Client: The target is a bacterial DUF4242 domain-containing protein: MNTTHLLLASLLGVITSASALANSSPAPTAGHNLYVIERNIPAAGKLTPEQLRDISRTSCGVLKDLGPEIQWVQSYVTGDKIYCIYMAPNEEMIREHAKRGGFPADSVSKVANVISPKTAE

The starting binder is: NRIRRRIRRIIRRLRRIRRILKRMRRRVEEENEEEESEEAEAEIENLARAIFFLRMLIIRLEEELEELD

Structure prediction before any mutation:
């Protein structure tokens, strides 16, 4: 196995792992967009498993009420922020979900492109 | 017992405060739909954060009640 094949195999392994954790989001479907929501939540990184479970159940409950047009993909909890990835037809639905769930939505950004190590190929 | 009753009273008060903040946020949101002001948008987000924090505190206190059982 030469160096080129070994590097490609390593990159594919990393892409697969990163995709499972960070880029598990599907590409937007027709009529729907991908959004990144930034939520400023001091001490978010110290939330307990039960607090995180409640956040998740609350989100899922609101999603059930709103219907299939909005989908929660994944969220990343950092020290003082939560970054949430959603698919939705527009920002209004993202903010309605946040309103009903009692979540701050300090920034809602429509994703223009998704890139990964595969993009470098 | 007395400790559990105190914790339950605190939880009820926090829930009431959270409902008040939700009503305040709704009022600001309704006013902002017509004015579209940056000050109102910031207030809405500050209220949302406070409402979220109160929910997290309530859950922490509920965990403490469970530990007392």
């Amino acid at each position: 196995m030469n160096t080129t094949h070994l590097l490609l195999a390593s990159l594919l392994g990393v892409i697969t792992s990163a995709s499972a954790l960070a880029n598990s989001s599907p590409a937007p479907t027709a009529g729907h967009n991908l959004y990144v929501i930034e939520r400023n939540i001091p001490a978010a990184g110290k939330l307990t498993p039960e607090q995180l479970r409640d956040i998740s159940r609350t989100s899922c409950g609101v999603l059930k009420d709103l219907g299939p047009e909005i989908q929660w993909v994944q969220s990343y909890v950092t020290g003082d922020k939560i970054y949430c990835i959603y698919m939705a037809p527009n920002e209004e639905m993202i903010r309605e979900h946040a309103k009903r769930g009692g979540f701050p939505a300090d920034s809602v950004s429509k994703v223009a492109n998704v890139i990964s190590p595969k993009t470098a190929e | 017992n007395r400790i559990r009753r105190r914790i339950r009273r605190i939880i009820r008060r926090l829930r009431r405060i959270r409902r008040i903040l939700k009503r305040m946020r709704r009022r600001v949101e309704e006013e902002n739909e017509e004015e579209e002001s940056e000050e109102a948008e910031a207030e809405i987000e500050n209220l949302a954060r406070a409402i979220f924090f109160l929910r997290m505190l309530i859950i922490r206190l509920e965990e403490e009640l469970e530990e007392l059982d």

Consultant: Every structure and outcome here is a computer prediction, unconfirmed by experiment.

Client: The first trial is Glu29Arg/Ala48Gln/Arg55Gln/Arg60Asp. Binder Glu29 rests against target Lys99, and Ala48 against target Pro104. Arg55 forms a salt bridge with target Asp54, while Arg60 grazes target Thr48 and Gln51. Should this variant keep, gain or lose binding?

Consultant: It is predicted to lose a great deal, with no reliable bound structure. Removing a salt bridge and placing a positive charge near target Lys99 could both hurt, but four swaps leave the blame unassigned.

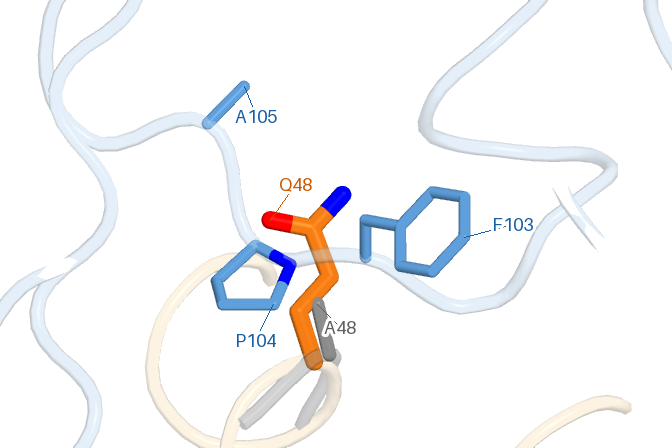
Ala48Gln overlaid on the earlier pose near target Phe103, Pro104 and Ala105, with the old side chain gray, the new one orange and target residues blue. These views use one predicted model apiece and draw its polar contacts as dashes; some don't hold up in repeat predictions, and the text doesn't count them.

Client: Suppose Arg49Lys/Phe52Tyr/Ile59Tyr/Glu63Arg were introduced. On the target, Arg49 bonds to the Asn40 backbone and pairs with Asp106; Phe52 nestles among Ile41, Ile55, Phe103 and Pro104; Ile59 lies against Glu50, Gln51 and Asp54; and Glu63 hydrogen-bonds to Thr48 and touches Glu50. What happens?

Consultant: Binding would probably weaken sharply, and no convincing complex emerges. One possibility is that the hydroxyl of binder Tyr52 suits its greasy surroundings poorly.

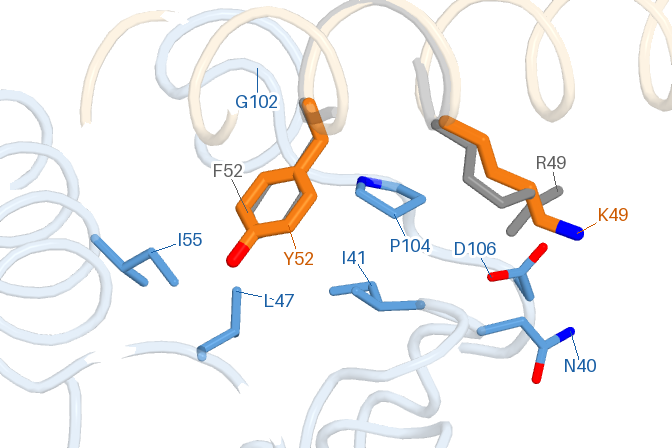
Phe52Tyr and Arg49Lys overlaid on the earlier pose, with target Asn40, Ile41, Ile55, Pro104 and Asp106.

Client: In Arg25Ser/Arg55Lys, binder Arg25 starts out hydrogen-bonded to the target's Lys99 backbone, and Arg55 paired with its Asp54. True or false: binding changes very little.

Consultant: False; predicted binding deteriorates badly, leaving the docking uncertain. Serine is probably too short to reach that backbone, and lysine keeps arginine's charge without its broad hydrogen-bonding tip. Either might matter.

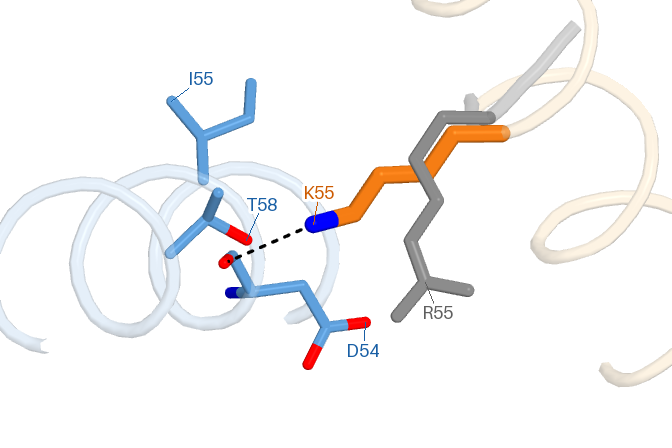
Arg55Lys beside target Asp54, Ile55 and Thr58.

Client: Binder Ile59 lies against target Glu50, Gln51 and Asp54. Would Ile59Val disrupt binding?

Consultant: No, it is predicted to enhance binding, and this becomes the running best. Valine touches the same three residues, so the contacts don't explain the gain. A smaller side chain may simply sit more comfortably against this polar helix.

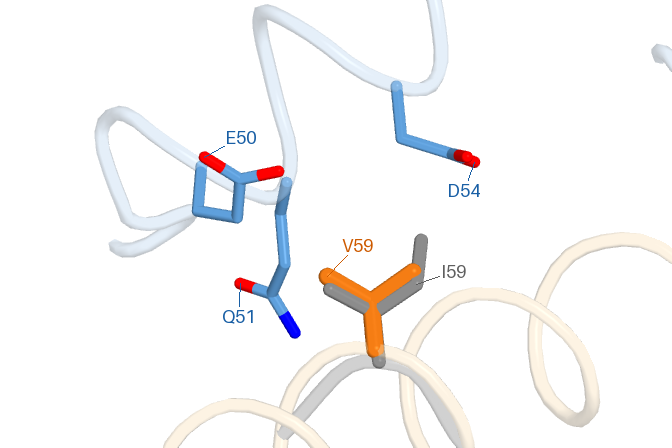
Ile59Val against target Glu50, Gln51 and Asp54.

Client: Binder Arg18 only brushes target Gly101. If I introduce Arg18Val, does binding go down?

Consultant: Yes, it drops in the prediction. Valine makes no lasting target contact, although binder Arg55 gains hydrogen bonds to target Thr58 and the Gly101 backbone. The contacts offer no clear reason for the decline.

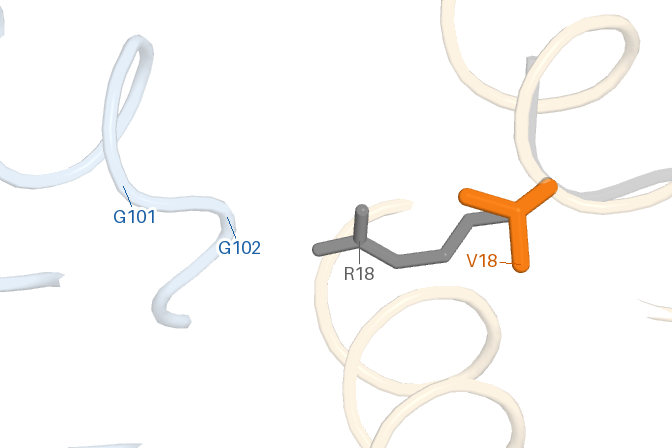
Arg18Val near target Gly101 and Gly102.

Client: Next is Met56Ile/Glu63Arg. Binder Met56 touches target Leu47, Gln51 and Ile55, and Glu63 meets target Thr48 and Glu50. Is binding expected to hold, rise or fall?

Consultant: It is likely to fall steeply. Binder Ile56 keeps Leu47 and Gln51 but misses Ile55, and Arg63 only skims Glu50. Binder Arg55 gains a bond to target Thr58. Branched isoleucine may lack methionine's flexible reach, though the two swaps can't be separated.

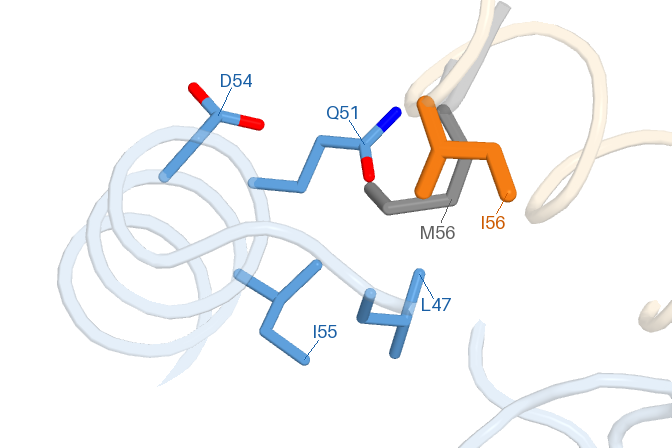
Met56Ile with target Leu47, Gln51, Asp54 and Ile55.

Client: What would Arg18Tyr/Glu45Pro/Ala48Ile/Met56Ile do? Binder Glu45 bonds to the target's Ala105 backbone and, in the starting design, pairs with its Arg95. Arg18 brushes target Gly101, Ala48 meets Pro104, and Met56 covers Leu47, Gln51 and Ile55.

Consultant: Binding would probably weaken greatly, with no trustworthy placement on the target. Proline could distort the binder's second helix, and Met56Ile recurs, but neither is isolated.

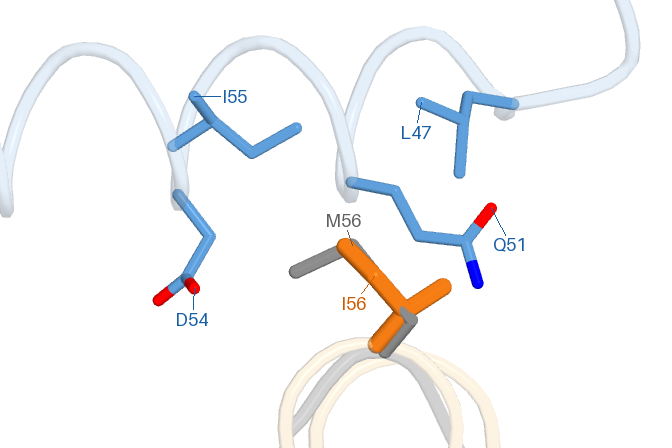
Met56Ile overlaid on the earlier pose near target Leu47, Gln51 and Ile55.

Client: Binder Glu36 sits in a loop, without steady target contact. True or false: compared with the running best, Glu36Pro changes binding very little.

Consultant: True, as modelled. Proline also stays clear of the target, and loops often accommodate it. A salt bridge from binder Glu29 to target Lys99 disappears at no evident cost. The swap is not kept.

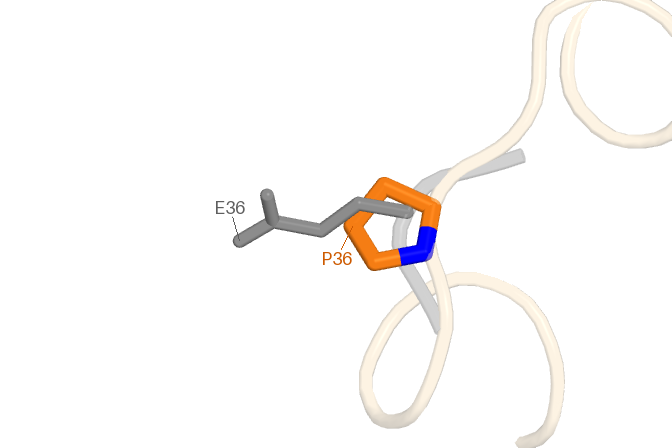
Glu36Pro, with no target residue close enough to draw.

Client: Binder Ala48 touches just target Pro104. Would Ala48Ile alone disrupt binding?

Consultant: No, predicted binding looks undisturbed, and the running best stands. Isoleucine spreads across target Gly102, Phe103 and Pro104, but binder Glu29 and Glu45 lose their salt bridges to target Lys99 and Arg95. The gains and losses may cancel.

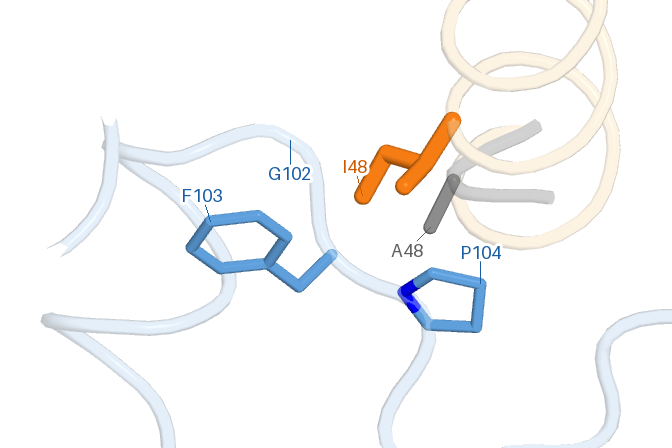
Ala48Ile against target Gly102, Phe103 and Pro104.

Client: Binder Phe52 sits among target Ile41, Ile55, Phe103 and Pro104, and Glu63 by target Thr48 and Glu50. With Phe52Gln/Glu63Arg, does binding go down?

Consultant: Yes, it is predicted to plunge, and no dependable complex forms. A polar amide seems a poor replacement for a ring in a hydrophobic pocket. Still, both swaps at binder position 52 come with Glu63Arg, which confounds the comparison.

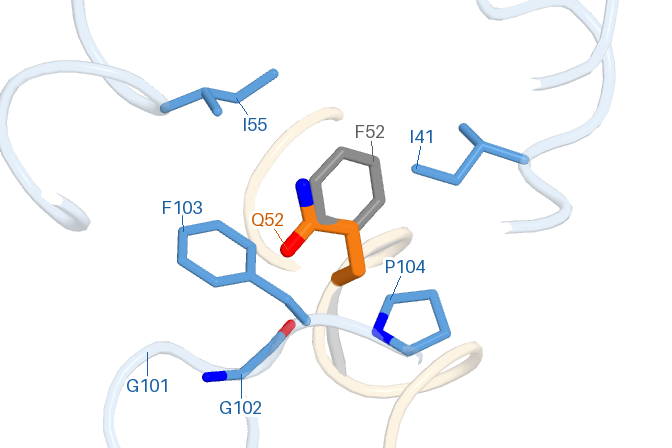
Phe52Gln overlaid on the earlier pose among target Ile41, Ile55, Phe103 and Pro104.

Client: Now Ala48Ile/Phe53Leu/Leu54Val/Leu57Glu. Binder Ala48 touches target Pro104, and the other three have no steady target contact. Does it keep, gain or lose binding?

Consultant: It is likely to gain, and all four swaps join the running best. Binder Ile48 covers target Gly102 through Pro104, Leu53 reaches Pro42, and Glu57 grazes Gln51; Val54 stays out of contact. The salt bridges from binder Glu29 and Glu45 vanish. A wider hydrophobic patch may help, but since Ala48Ile alone changes little, the credit belongs to the set.

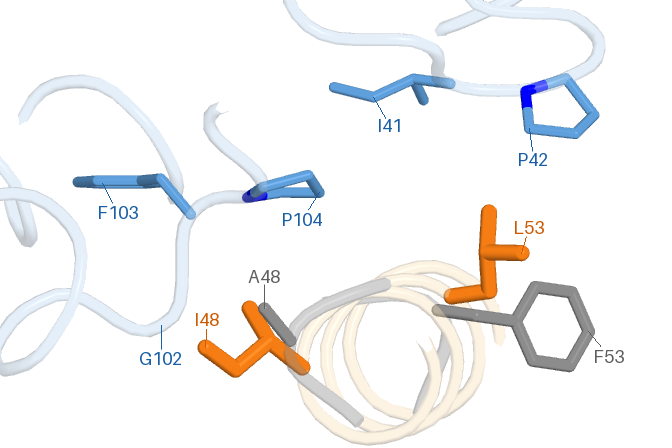
Ala48Ile and Phe53Leu with target Ile41, Pro42, Gly102, Phe103 and Pro104.

Client: Suppose I make Glu29Ser/Glu45Arg. Binder Glu29 now hardly meets target Lys99, while Glu45 bonds to the target's Ala105 backbone, near the like-charged Asp106. What happens?

Consultant: Binding would probably weaken severely. Binder Ser29 is out of contact and Arg45 merely brushes Ala105. Binder Arg25 also loses its backbone bond, and Ile48 slips off target Gly102 and Phe103. Arginine looks attractive beside Asp106, but it cannot accept a hydrogen bond as glutamate does, which may loosen this whole edge.

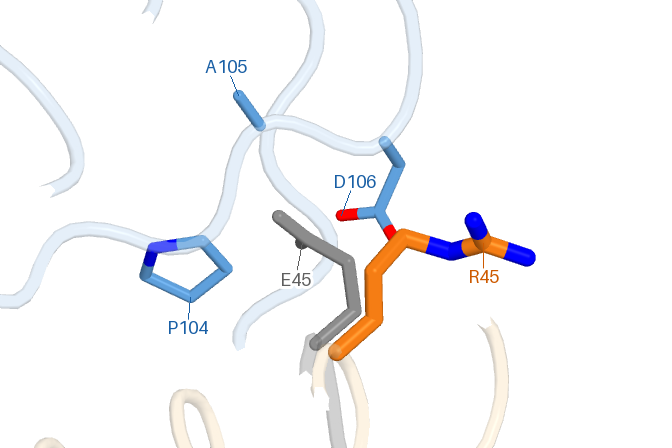
Glu45Arg near target Pro104, Ala105 and Asp106.

Client: Binder Arg25 hydrogen-bonds to the target's Lys99 backbone. True or false: Arg25Asn changes binding very little.

Consultant: False; computed binding deteriorates. Asparagine makes no stable target contact, presumably being too short to span the gap from the first helix. As a lone swap, this directly supports arginine here.

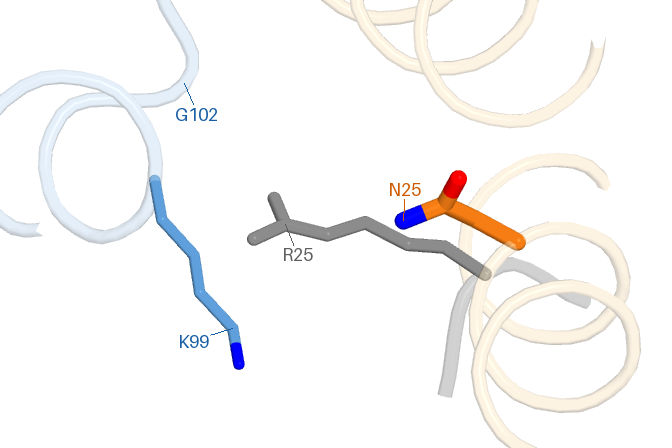
Arg25Asn near target Lys99 and Gly102.

Client: Would Glu36Pro/Glu63Ala disrupt binding? Binder Glu36 is away from the target, while Glu63 hydrogen-bonds to target Thr48 and lies against Glu50.

Consultant: No, the pair enhances predicted binding and joins the running best. Binder Pro36 remains out of contact, and Ala63 still touches Glu50 but gives up the Thr48 bond. Removing a negative charge beside Glu50 may outweigh that loss. Glu36Pro alone is neutral on an earlier design, which points toward the alanine without proving it.

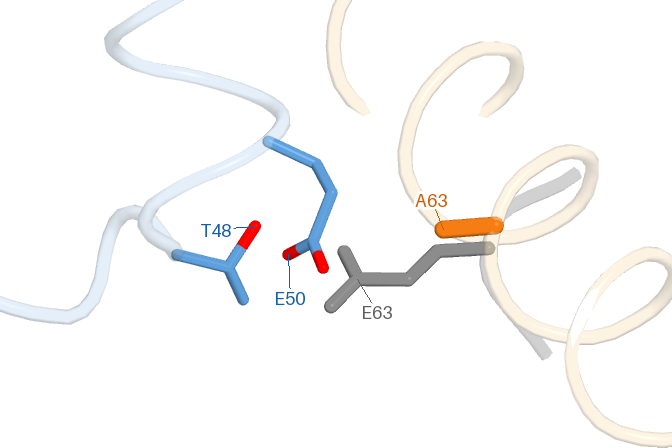
Glu63Ala beside target Thr48 and Glu50.

Client: Binder Arg49 engages the target's Asn40 backbone, Pro104 and Asp106, and Arg55 engages its Asp54 and Thr58. If I introduce Arg49His/Arg55Asp, does binding go down?

Consultant: Yes, it drops heavily in the prediction, and the binder docks differently. Binder His49 moves to target Thr58 and the Gly101 backbone, while Asp55 touches Gln51 and faces the like-charged Asp54. Losing both salt bridges probably unseats the helix.

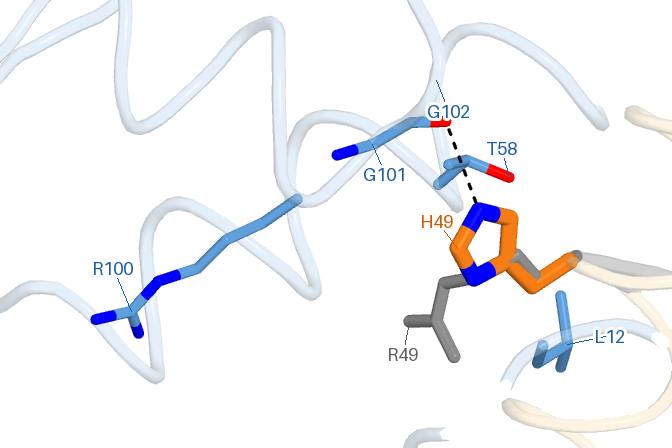
Arg49His, with the old binder overlaid on the new pose, near target Thr58, Arg100, Gly101 and Gly102.

Client: Consider Arg25Lys/Arg49Tyr/Arg55Met/Val59Glu. These arginines hold the target's Lys99 backbone, Asp106 and Asp54 respectively, and Val59 rests on its Glu50, Gln51 and Asp54. Is binding expected to stay, grow or shrink?

Consultant: It is likely to shrink drastically, with no credible bound arrangement. Two salt-bridging charges are gone and a glutamate is placed by two target acids, so poor charge matching is a plausible cause.

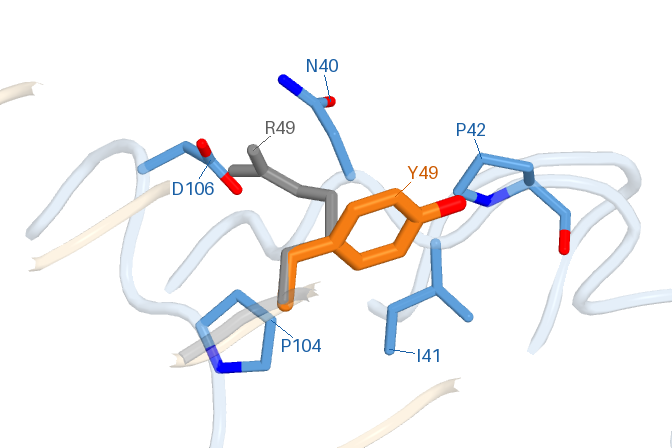
Arg49Tyr overlaid on the earlier pose near target Asn40, Pro42, Pro104 and Asp106.

Client: Suppose Glu45Asp/Ala63Glu were introduced. Binder Glu45 bonds to the target's Ala105 backbone, and Ala63 touches its Glu50. What then?

Consultant: Binding would probably weaken. The shorter binder Asp45 loses steady contact, while Glu63 regains the bond to target Thr48 and again lies against Glu50. Lost reach, renewed repulsion or both could be responsible.

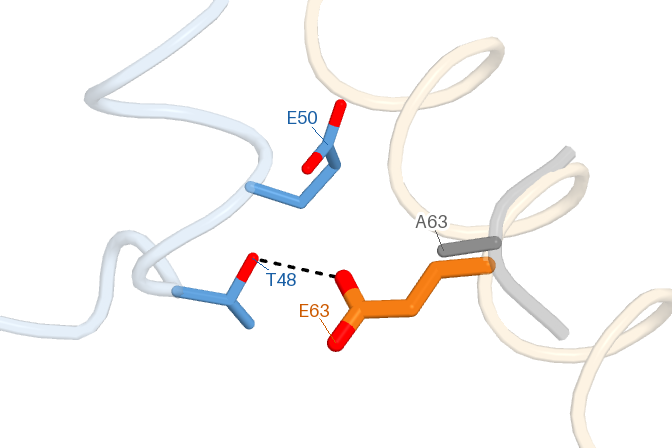
Ala63Glu beside target Thr48 and Glu50.

Client: Which design is best overall?

Consultant: The one carrying Glu36Pro/Ala48Ile/Phe53Leu/Leu54Val/Leu57Glu/Ile59Val/Glu63Ala. It has a confidently modelled interface and is predicted to bind far better than the start: NRIRRRIRRIIRRLRRIRRILKRMRRRVEEENEEEPSEEAEAEIENLIRAIFLVRMEIVRLEAELEELD

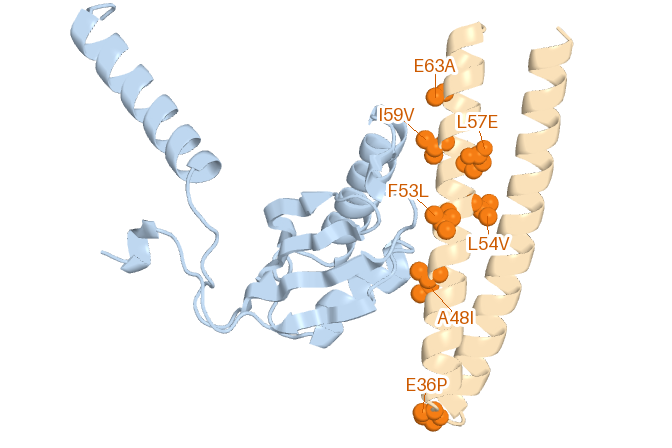
The whole final complex, with the target pale blue, the binder pale orange and side chains that differ from the start as orange spheres.

Client: So what does this target want from a binder?

Consultant: The predictions favor a hydrophobic stripe along the binder's second helix. Phe52 sits among target Ile41, Ile55, Phe103 and Pro104, and flexible Met56 reaches target Leu47 and Ile55. Binder Ile48 and Leu53 extend the stripe over target Pro104 and Pro42.

Around it, they favor long polar side chains: binder Arg49 and Arg55 for target Asp106 and Asp54, and binder Arg25 and Glu45 for the target's backbone at Lys99 and Ala105. Near target Glu50, small uncharged residues fare best at binder positions 59 and 63. Binder Arg18 also seems worth keeping despite its slight contact.

They argue against shortening the polar anchors, placing acids opposite target Glu50 or Asp54, putting arginine at binder position 45 or 63, and changing Phe52 or Met56, though most of those warnings rest on combined swaps.